The target was a SnoaL-like domain-containing protein: MTATELVQAYYDAFNAGDMPAFLALLSEDVVHDINQGDRQMGKAAFAAFMDKMNRCYKERLSDIVVMQSADGSRAAAEFVVHGQYLANDEGLPPAQGQTYVLPAGAFFHIHCGKIARVTNYYNLNDWVEQVC

The starting nanobody, numbered sequentially rather than by an antibody scheme, was: EVQLVESGGGLVQPGGSLRLSCTTSTSLPNLLSVGWYRQAPGKQRELVASIFLDRYIYYADSMKGRFTISRDNARNTVFLEMNNLTTEDTAVYYCNAKDKGFSFSGDSYWGQGTQVTVSS

Structure prediction before any mutation:
């Protein structure tokens, strides 16, 4: 798989809700940079993060454009998140089924045919304004 | 690490008023949220009022009109003014804050709580 094909498969698995397929694309030591959060190490931590996200939010990604470096070691994506906030996430505004739309982006490191790093960006203030 | 210290709890008669204070170790504009929860005996902790991004204010429906959240950024202090108290407002009141440097992972900070008792 090219880096672009790998990242596209990643987002296809996300949109399908297929967590086994999603996690299979990640390296065991994958680095996860959460937007405005700490860096998490390892597939187990990434899986736990996805479990929490799937409990509290329902999200679909659209308008996905994937780009890669010439040597295929890096990739980037821009996309739009369409979400619904369904269960309370501690310390955030109360969940009331609010819908939100967020332009977002991510950067990837590709190593040995697996995703070795995912770094996500979106405007957290924009999300708070939509769900308050 | 954010440290939170509550004060202002106590015993008050029905119809009375109290003002709770929460002093934070971090400047309030640097927080994603700061606010108040309460827990009555045998009940789950519930959100009372909170300030998000130092400007968006939320009140639980049952507290609207009786409770007012405010802040003094110079003193790193958040207040809850509680008016027209009833025995149903008896609970431990907790200050909670979430740092802007955290993700959706649920890492927030709690104070030790201050007891509010409303009895005749």
């Amino acid at each position: 798989m090219t880096a672009t094909e790998l990242v596209q498969a990643y987002y296809d698995a996300f949109n399908a809700g297929d967590m086994p397929a999603f996690l299979a694309l990640l390296s065991e030591d994958v680095v996860h940079d959460i937007n405005q959060g700490d860096r998490q190490m390892g597939k187990a931590a990434f899986a736990a993060f996805m479990d929490k996200m799937n409990r509290c939010y329902k999200e679909r990604l659209s308008d996905i454009v994937v780009m890669q470096s010439a040597d295929g070691s890096r990739a980037a994506a821009e996309f739009v998140v369409h979400g619904q906030y369904l269960a309370n996430d501690e310390g955030l505004p109360p969940a009331q089924g609010q819908t939100y739309v967020l332009p977002a982006g991510a950067f990837f490191h590709i190593h040995c045919g697996k995703i070795a790093r995912v770094t996500n960006y979106y405007n957290l203030n924009d999300w708070v304004e939509q769900v308050c | 690490e954010v440290q939170l210290v509550e004060s202002g709890g106590g015993l008050v008669q029905p119809g009375g008023s109290l003002r709770l204070s929460c002093t934070t170790s971090t400047s309030l504009p640097n927080l994603l949220s700061v606010g108040w929860y309460r827990q009555a005996p045998g009940k789950q902790r519930e959100l009372v009022a909170s300030i998000f991004l130092d400007r968006y204010i939320y009140y639980a429906d049952s507290m609207k009109g009786r409770f007012t959240i405010s802040r003094d950024n110079a003193r790193n202090t958040v207040f809850l003014e509680m008016n027209n108290l009833t025995t149903e407002d008896t609970a431990v009141y907790y200050c909670n804050a979430k740092d802007k440097g955290f993700s959706f992972s649920g890492d927030s900070y709690w104070g030790q709580g201050t007891q509010v008792t409303v009895s005749s």

All structures and binding outcomes described here were predicted by computer, and none was measured.

## Variant 1: Gly106 to Leu

Changing Gly106 to Leu in the binder's CDR3 was computed to be unfavorable. Neither version had a reliable placement on the target, so contacts could not explain why. The starting design remained the reference, the best design so far and the basis for each new variant.

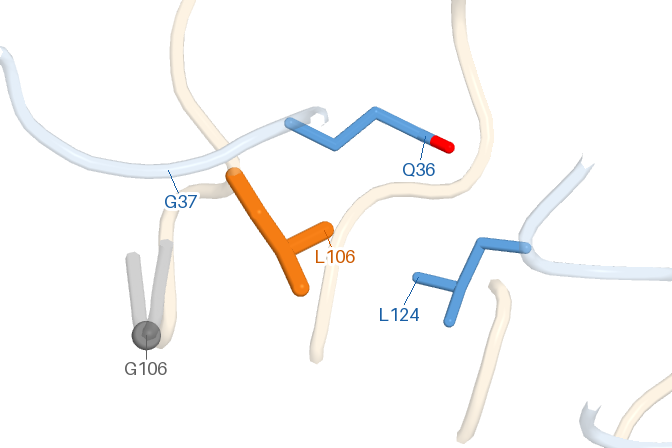
Gly106 to Leu near target Gln36, Gly37 and Leu124, with the old residue overlaid in gray, the new in orange and target residues in blue. The close-ups each come from a single predicted structure, whose polar contacts are dashed; the text follows the consensus of the predictions, so the two can differ.

## Variant 2: Tyr58 to Gln

In CDR2, Tyr58 to Gln was also computed to be unfavorable. An aromatic ring gave way to a flexible amide, but the binding mode stayed too uncertain to interpret.

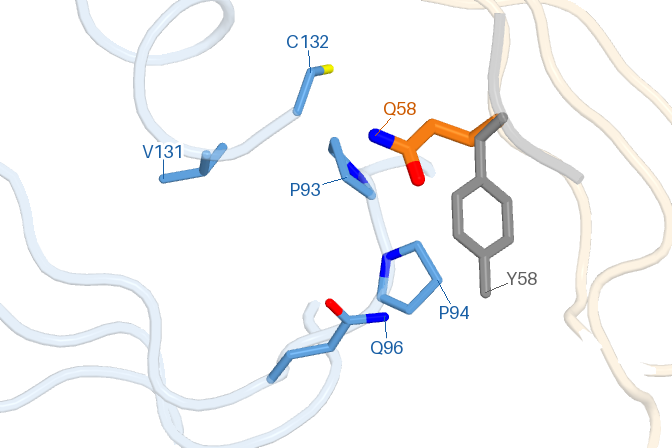
Tyr58 to Gln near target Pro93, Pro94 and Cys132.

## Variant 3: Phe104 to Tyr

Phe104 to Tyr, which added a hydroxyl in CDR3, came out as unfavorable. Again, no trustworthy structure emerged to supply a reason.

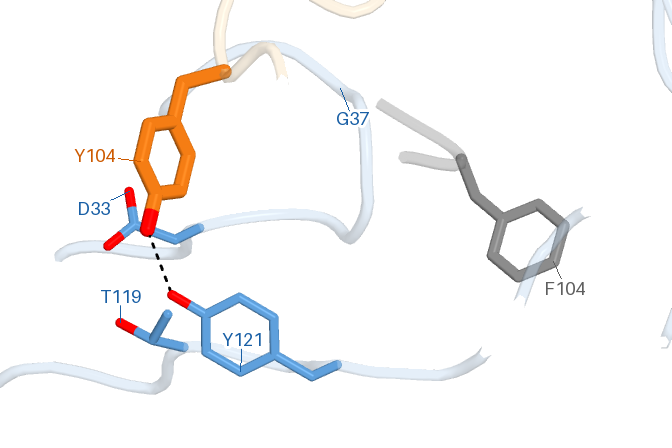
Phe104 to Tyr near target Asp33, Thr119 and Tyr121.

## Variant 4: Phe104 to Pro

At the same position, Phe104 to Pro was computed to be favorable and became the reference. The binder now had a credible placement: Pro104 lay against target Lys52, Met53 and Tyr57, and its backbone hydrogen-bonded to Lys52. Proline restricts backbone motion, so it may have steadied CDR3 in a suitable shape.

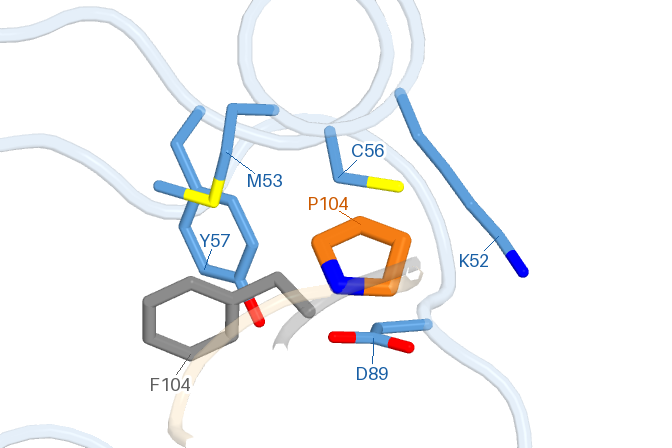
Phe104 to Pro near target Lys52, Met53 and Tyr57.

## Variant 5: Ser103 to Gly and Pro104 to Phe

Together, Ser103 to Gly and Pro104 to Phe were computed to be roughly neutral and were not kept. Position 103 only grazed the target either way. Phe104 lacked proline's hydrogen bond but reached target Tyr122 and Trp127 as well as Met53 and Tyr57. Binder Gly101 gained a backbone hydrogen bond with target Asp38, while binder Phe102 exchanged partners, so gains and losses may have cancelled.

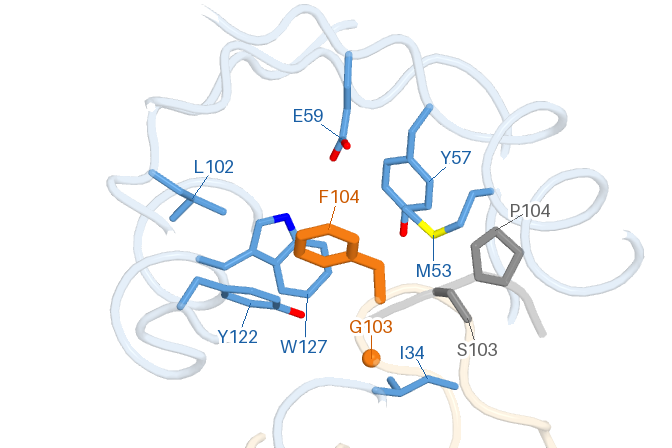
Ser103 to Gly and Pro104 to Phe near target Met53, Tyr57, Tyr122 and Trp127.

## Variant 6: Phe52 to Leu

The CDR2 edit Phe52 to Leu was computed to be strongly favorable and was carried forward. Phenylalanine had touched target Leu92, Pro93, Val128 and Cys132. Leucine kept Pro93 and Val128, while binder Leu32 reached target Leu92 and binder Asp107 settled against target Lys52. Although some CDR3 contacts disappeared, the smaller side chain probably let its neighbors fit better around this hydrophobic patch.

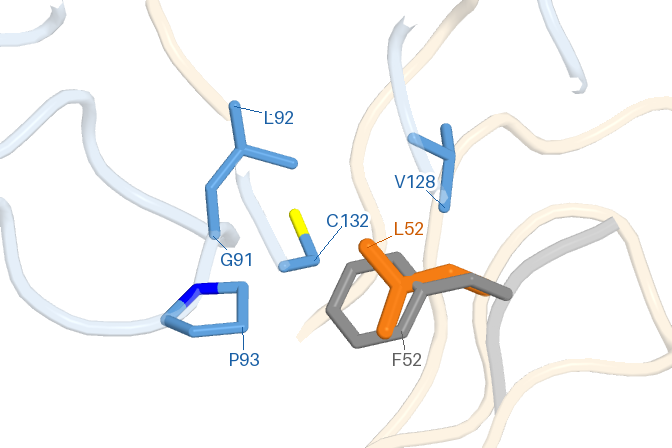
Phe52 to Leu near target Leu92, Pro93, Val128 and Cys132.

## Variant 7: Asp107 to Leu

A strongly unfavorable result was computed for Asp107 to Leu in CDR3. Aspartate had formed a salt bridge with target Lys52, despite lying near the target's acidic Asp89 and Glu90. Leucine still touched Lys52 but could not pair with its charge, suggesting that the attraction had outweighed the repulsion.

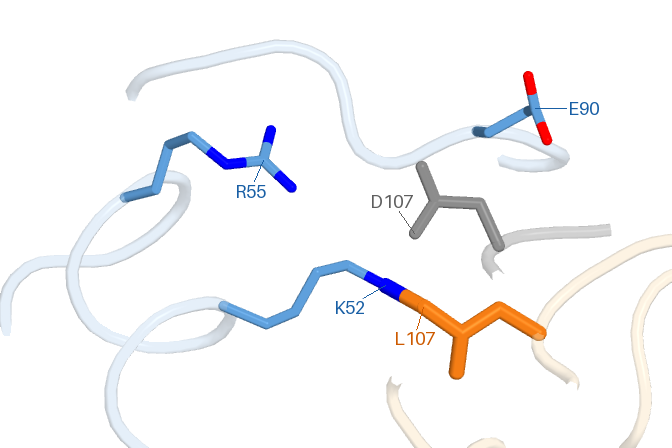
Asp107 to Leu near target Lys52, Arg55 and Glu90.

## Variant 8: Tyr56 to Arg and Ser105 to Gly

Combining Tyr56 to Arg in CDR2 with Ser105 to Gly in CDR3 was computed to be unfavorable. Tyrosine had rested against target Val128 and Glu129, hydrogen-bonding to the latter. Arginine made a salt bridge with Glu129 and a hydrogen bond to the Cys132 backbone, but left Val128. Gly105 merely brushed target Lys52. Losing the ring's packing may have been costly, though the two effects could not be separated.

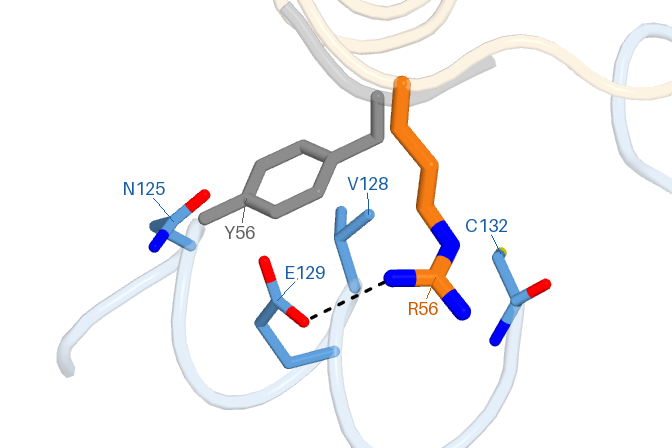
Tyr56 to Arg near target Val128, Glu129 and Cys132.

## Variant 9: Leu53 to Phe

Leu53 to Phe in CDR2 was computed to be highly unfavorable. Leucine had nestled against Leu124, Asn125 and Val128 on a target helix. With phenylalanine, the binder could no longer be placed reliably, perhaps because the ring was too bulky for that surface.

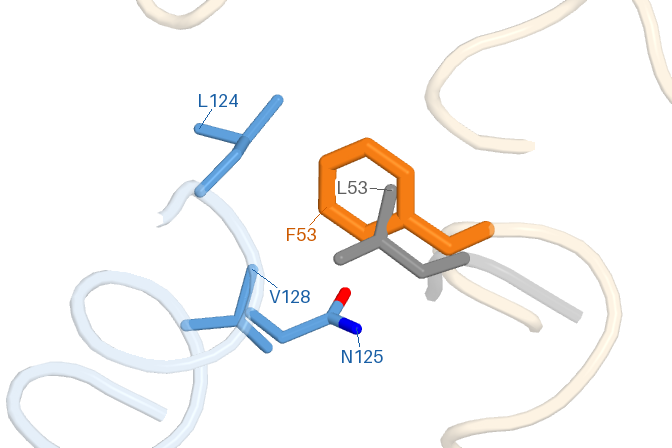
Leu53 to Phe near target Leu124, Asn125 and Val128.

## Variant 10: Pro104 to Ile

For Pro104 to Ile, the prediction was unfavorable. Proline, which in this reference touched target Gln40, gave way to an isoleucine against target Tyr57. Neighboring residues gained contacts, but binder Asp107 lost its packing against target Lys52. Added hydrophobic contact apparently did not make up for the change in loop geometry.

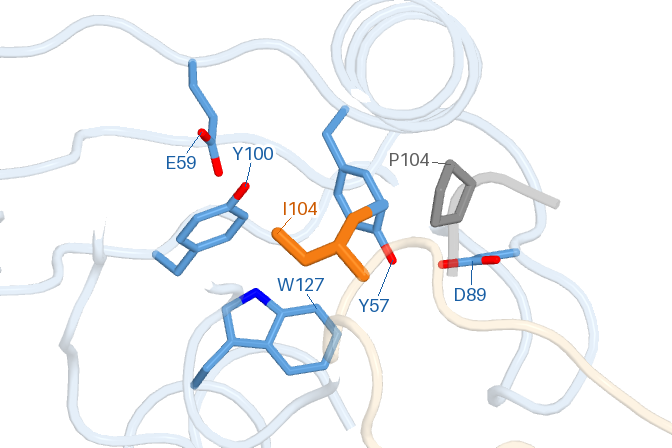
Pro104 to Ile near target Tyr57, Asp89 and Trp127.

## Variant 11: Ser103 to Gly and Ser105 to Gly

The paired edits Ser103 to Gly and Ser105 to Gly were computed to be favorable, and both entered the reference. Neither serine had made much contact. Gly103 had no stable partner, but the Gly105 backbone hydrogen-bonded to target Asp89, and Pro104 between them now met target Tyr57 and Trp127. Binder Lys98 no longer sat near the like-charged target Lys52, while binder Asp107 lost packing there but kept its salt bridge. Glycine's backbone freedom may have let the loop resettle, although this comparison isolated neither edit.

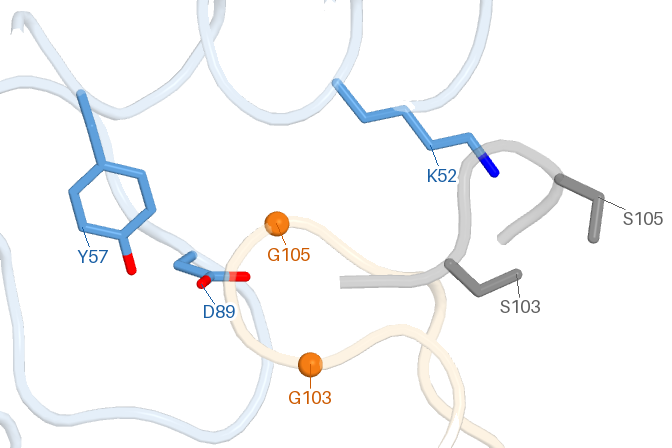
Ser103 to Gly and Ser105 to Gly near target Lys52, Tyr57 and Asp89.

## Variant 12: Leu52 to Phe

The reversal Leu52 to Phe was computed to be strongly unfavorable. Leucine had contacted target Pro93, Val128 and Cys132, whereas phenylalanine met Leu92 and Pro93. Binder Leu53 and Tyr56 lost their packing against target Leu124 and Val128, respectively, suggesting that the larger ring disturbed the fit of CDR2 along the helix.

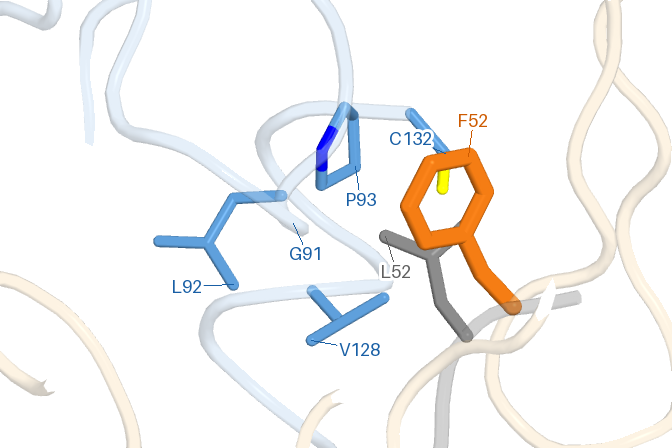
Leu52 to Phe near target Leu92, Pro93, Val128 and Cys132.

## Variant 13: Lys98 to Arg

In CDR3, Lys98 to Arg gave an unfavorable prediction. Arginine preserved the salt bridge with target Asp89 and the hydrogen bond to the Glu90 backbone, and added contact with Leu92. However, binder Asp99 approached the like-charged target Asp38, and binder Phe102 left target Phe49 and Lys52. Accommodating the larger group may have shifted the loop.

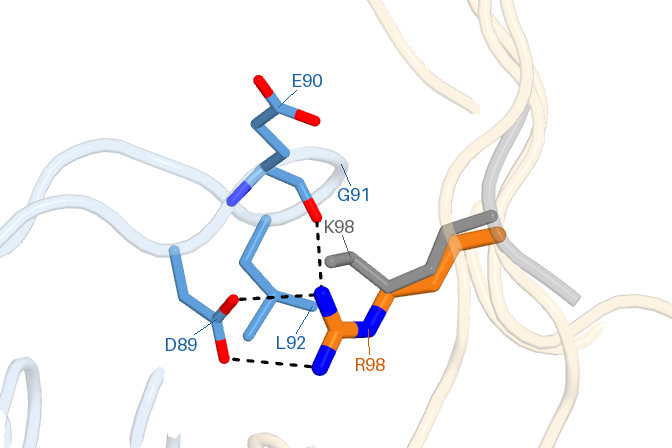
Lys98 to Arg near target Asp89, Glu90 and Leu92.

## Variant 14: Tyr58 to Gly

Tyr58 to Gly was computed to be very unfavorable. The CDR2 tyrosine had lain against target Pro93 and Pro94, whereas glycine made no lasting contact, and some packing elsewhere also disappeared. Aromatic rings stack well on prolines, so losing that pairing was a likely cause.

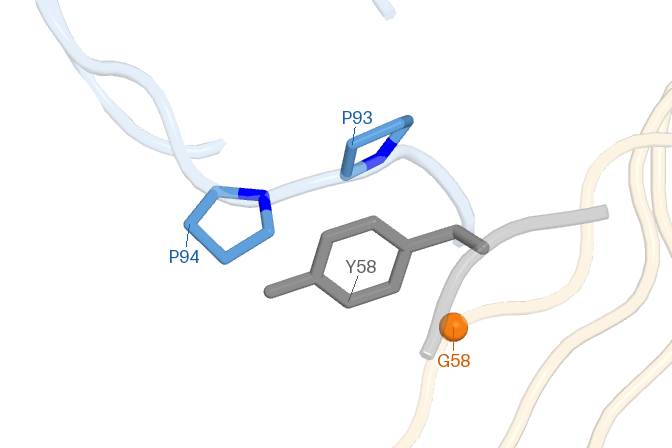
Tyr58 to Gly near target Pro93 and Pro94.

## Variant 15: Ser33 to Gly

The computed effect of Ser33 to Gly in CDR1 was unfavorable. Serine had hydrogen-bonded to the backbone of target Gly91, and glycine offered no replacement. Binder Phe102 also traded target Phe49 and Lys52 for Gln40. The small hydroxyl probably helped align the binder with the target loop.

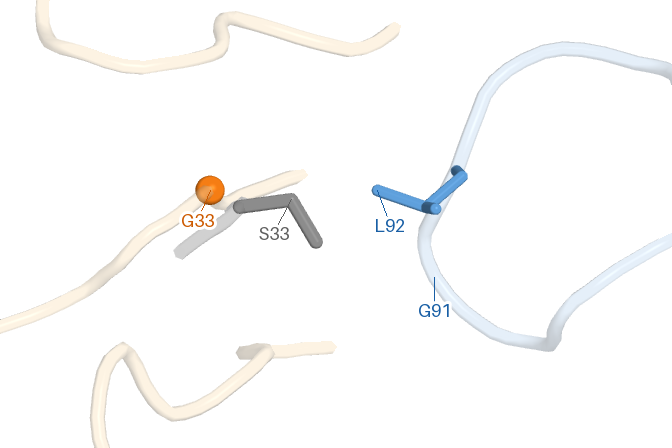
Ser33 to Gly near target Gly91 and Leu92.

## Variant 16: Arg55 to Gly and Phe102 to Asp

Arg55 to Gly in CDR2 and Phe102 to Asp in CDR3 were jointly computed to be strongly unfavorable. Arginine had only skimmed target Asn125 and Glu129, while phenylalanine had leaned on target Phe49 and Lys52. Neither replacement held a contact, and the binding mode changed. Putting a charge where a ring had packed was a plausible cause, but either edit could have contributed.

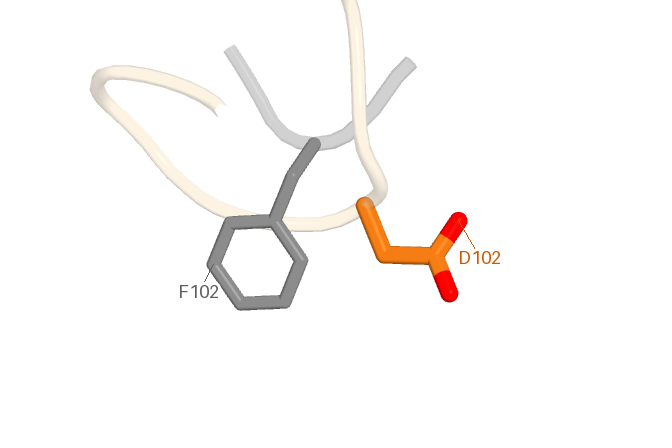
Phe102 to Asp, with no target residue near enough to draw.

## Variant 17: Asp107 to Ser

Changing Asp107 to Ser was computed to be unfavorable. The salt bridge with target Lys52 became a hydrogen bond, and binder Phe102 lost its packing. As with leucine at this position, an uncharged side chain seemed a poorer partner for the lysine.

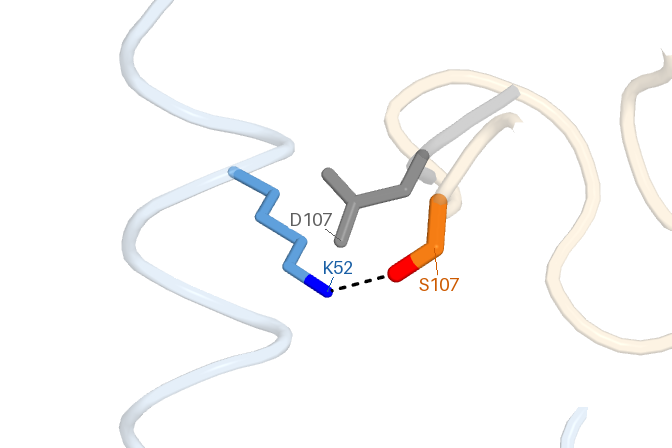
Asp107 to Ser near target Lys52.

## Variant 18: Arg55 to Lys

Arg55 to Lys came out as unfavorable. Lysine kept the charge and a glancing contact with target Asn125, but not the one with Glu129. Binder Phe102 again left target Phe49 and Lys52. The faint local contacts did not readily explain the outcome.

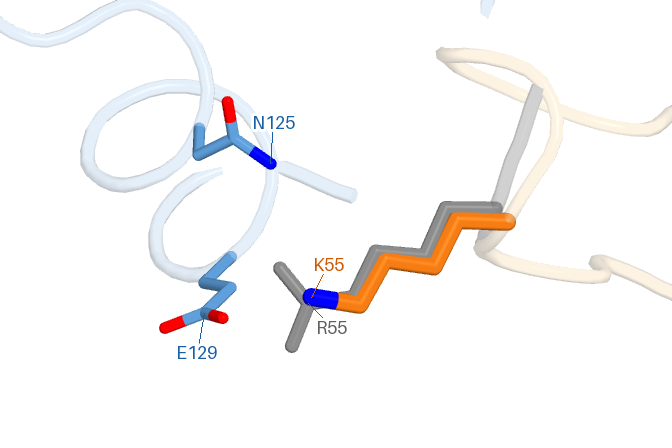
Arg55 to Lys near target Asn125 and Glu129.

## The resulting design

The best design overall was variant 11, carrying Phe52 to Leu, Ser103 to Gly, Phe104 to Pro and Ser105 to Gly. Its predicted binding was far more favorable than that of the starting design, and its interface was modelled with confidence.

Its sequence was: EVQLVESGGGLVQPGGSLRLSCTTSTSLPNLLSVGWYRQAPGKQRELVASILLDRYIYYADSMKGRFTISRDNARNTVFLEMNNLTTEDTAVYYCNAKDKGFGPGGDSYWGQGTQVTVSS

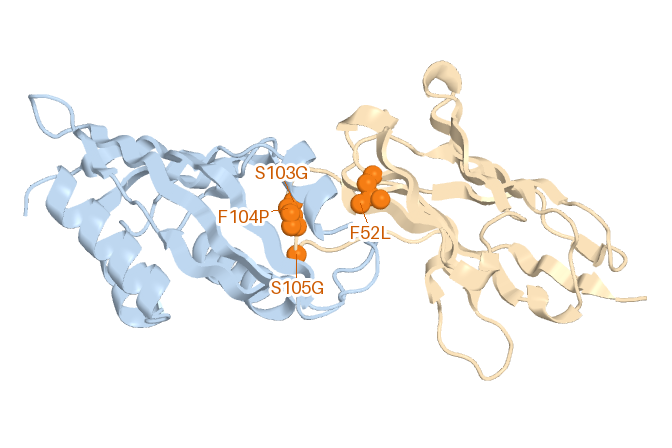
The final complex, with the target pale blue, the binder pale orange and the side chains that differ from the start as orange spheres.

## What the predictions favored

Against the target's Pro93, Pro94 and the helix around Val128, the predictions favored carefully sized hydrophobic side chains in CDR2: leucines at 52 and 53, tyrosine at 58 and probably tyrosine at 56. Target Asp89, Glu90 and Gly91 called for polar partners, notably binder Ser33 and Lys98. Binder Tyr37, Ser108 and Trp110 also hydrogen-bonded there, though none was varied.

In CDR3, the preferred arrangement was a glycine-flanked proline at 104 against target Tyr57 and Trp127, with a negative charge at 107 facing target Lys52. An aromatic residue at 102 probably helped, since its packing disappeared in several unfavorable variants.

The predictions argued most strongly against phenylalanine at binder positions 52 or 53, removing the side chain at 58, and leucine in place of the charge at 107. Even swaps between lysine and arginine, at 55 and 98, were disfavored, so preserving charge alone did not preserve the predicted fit.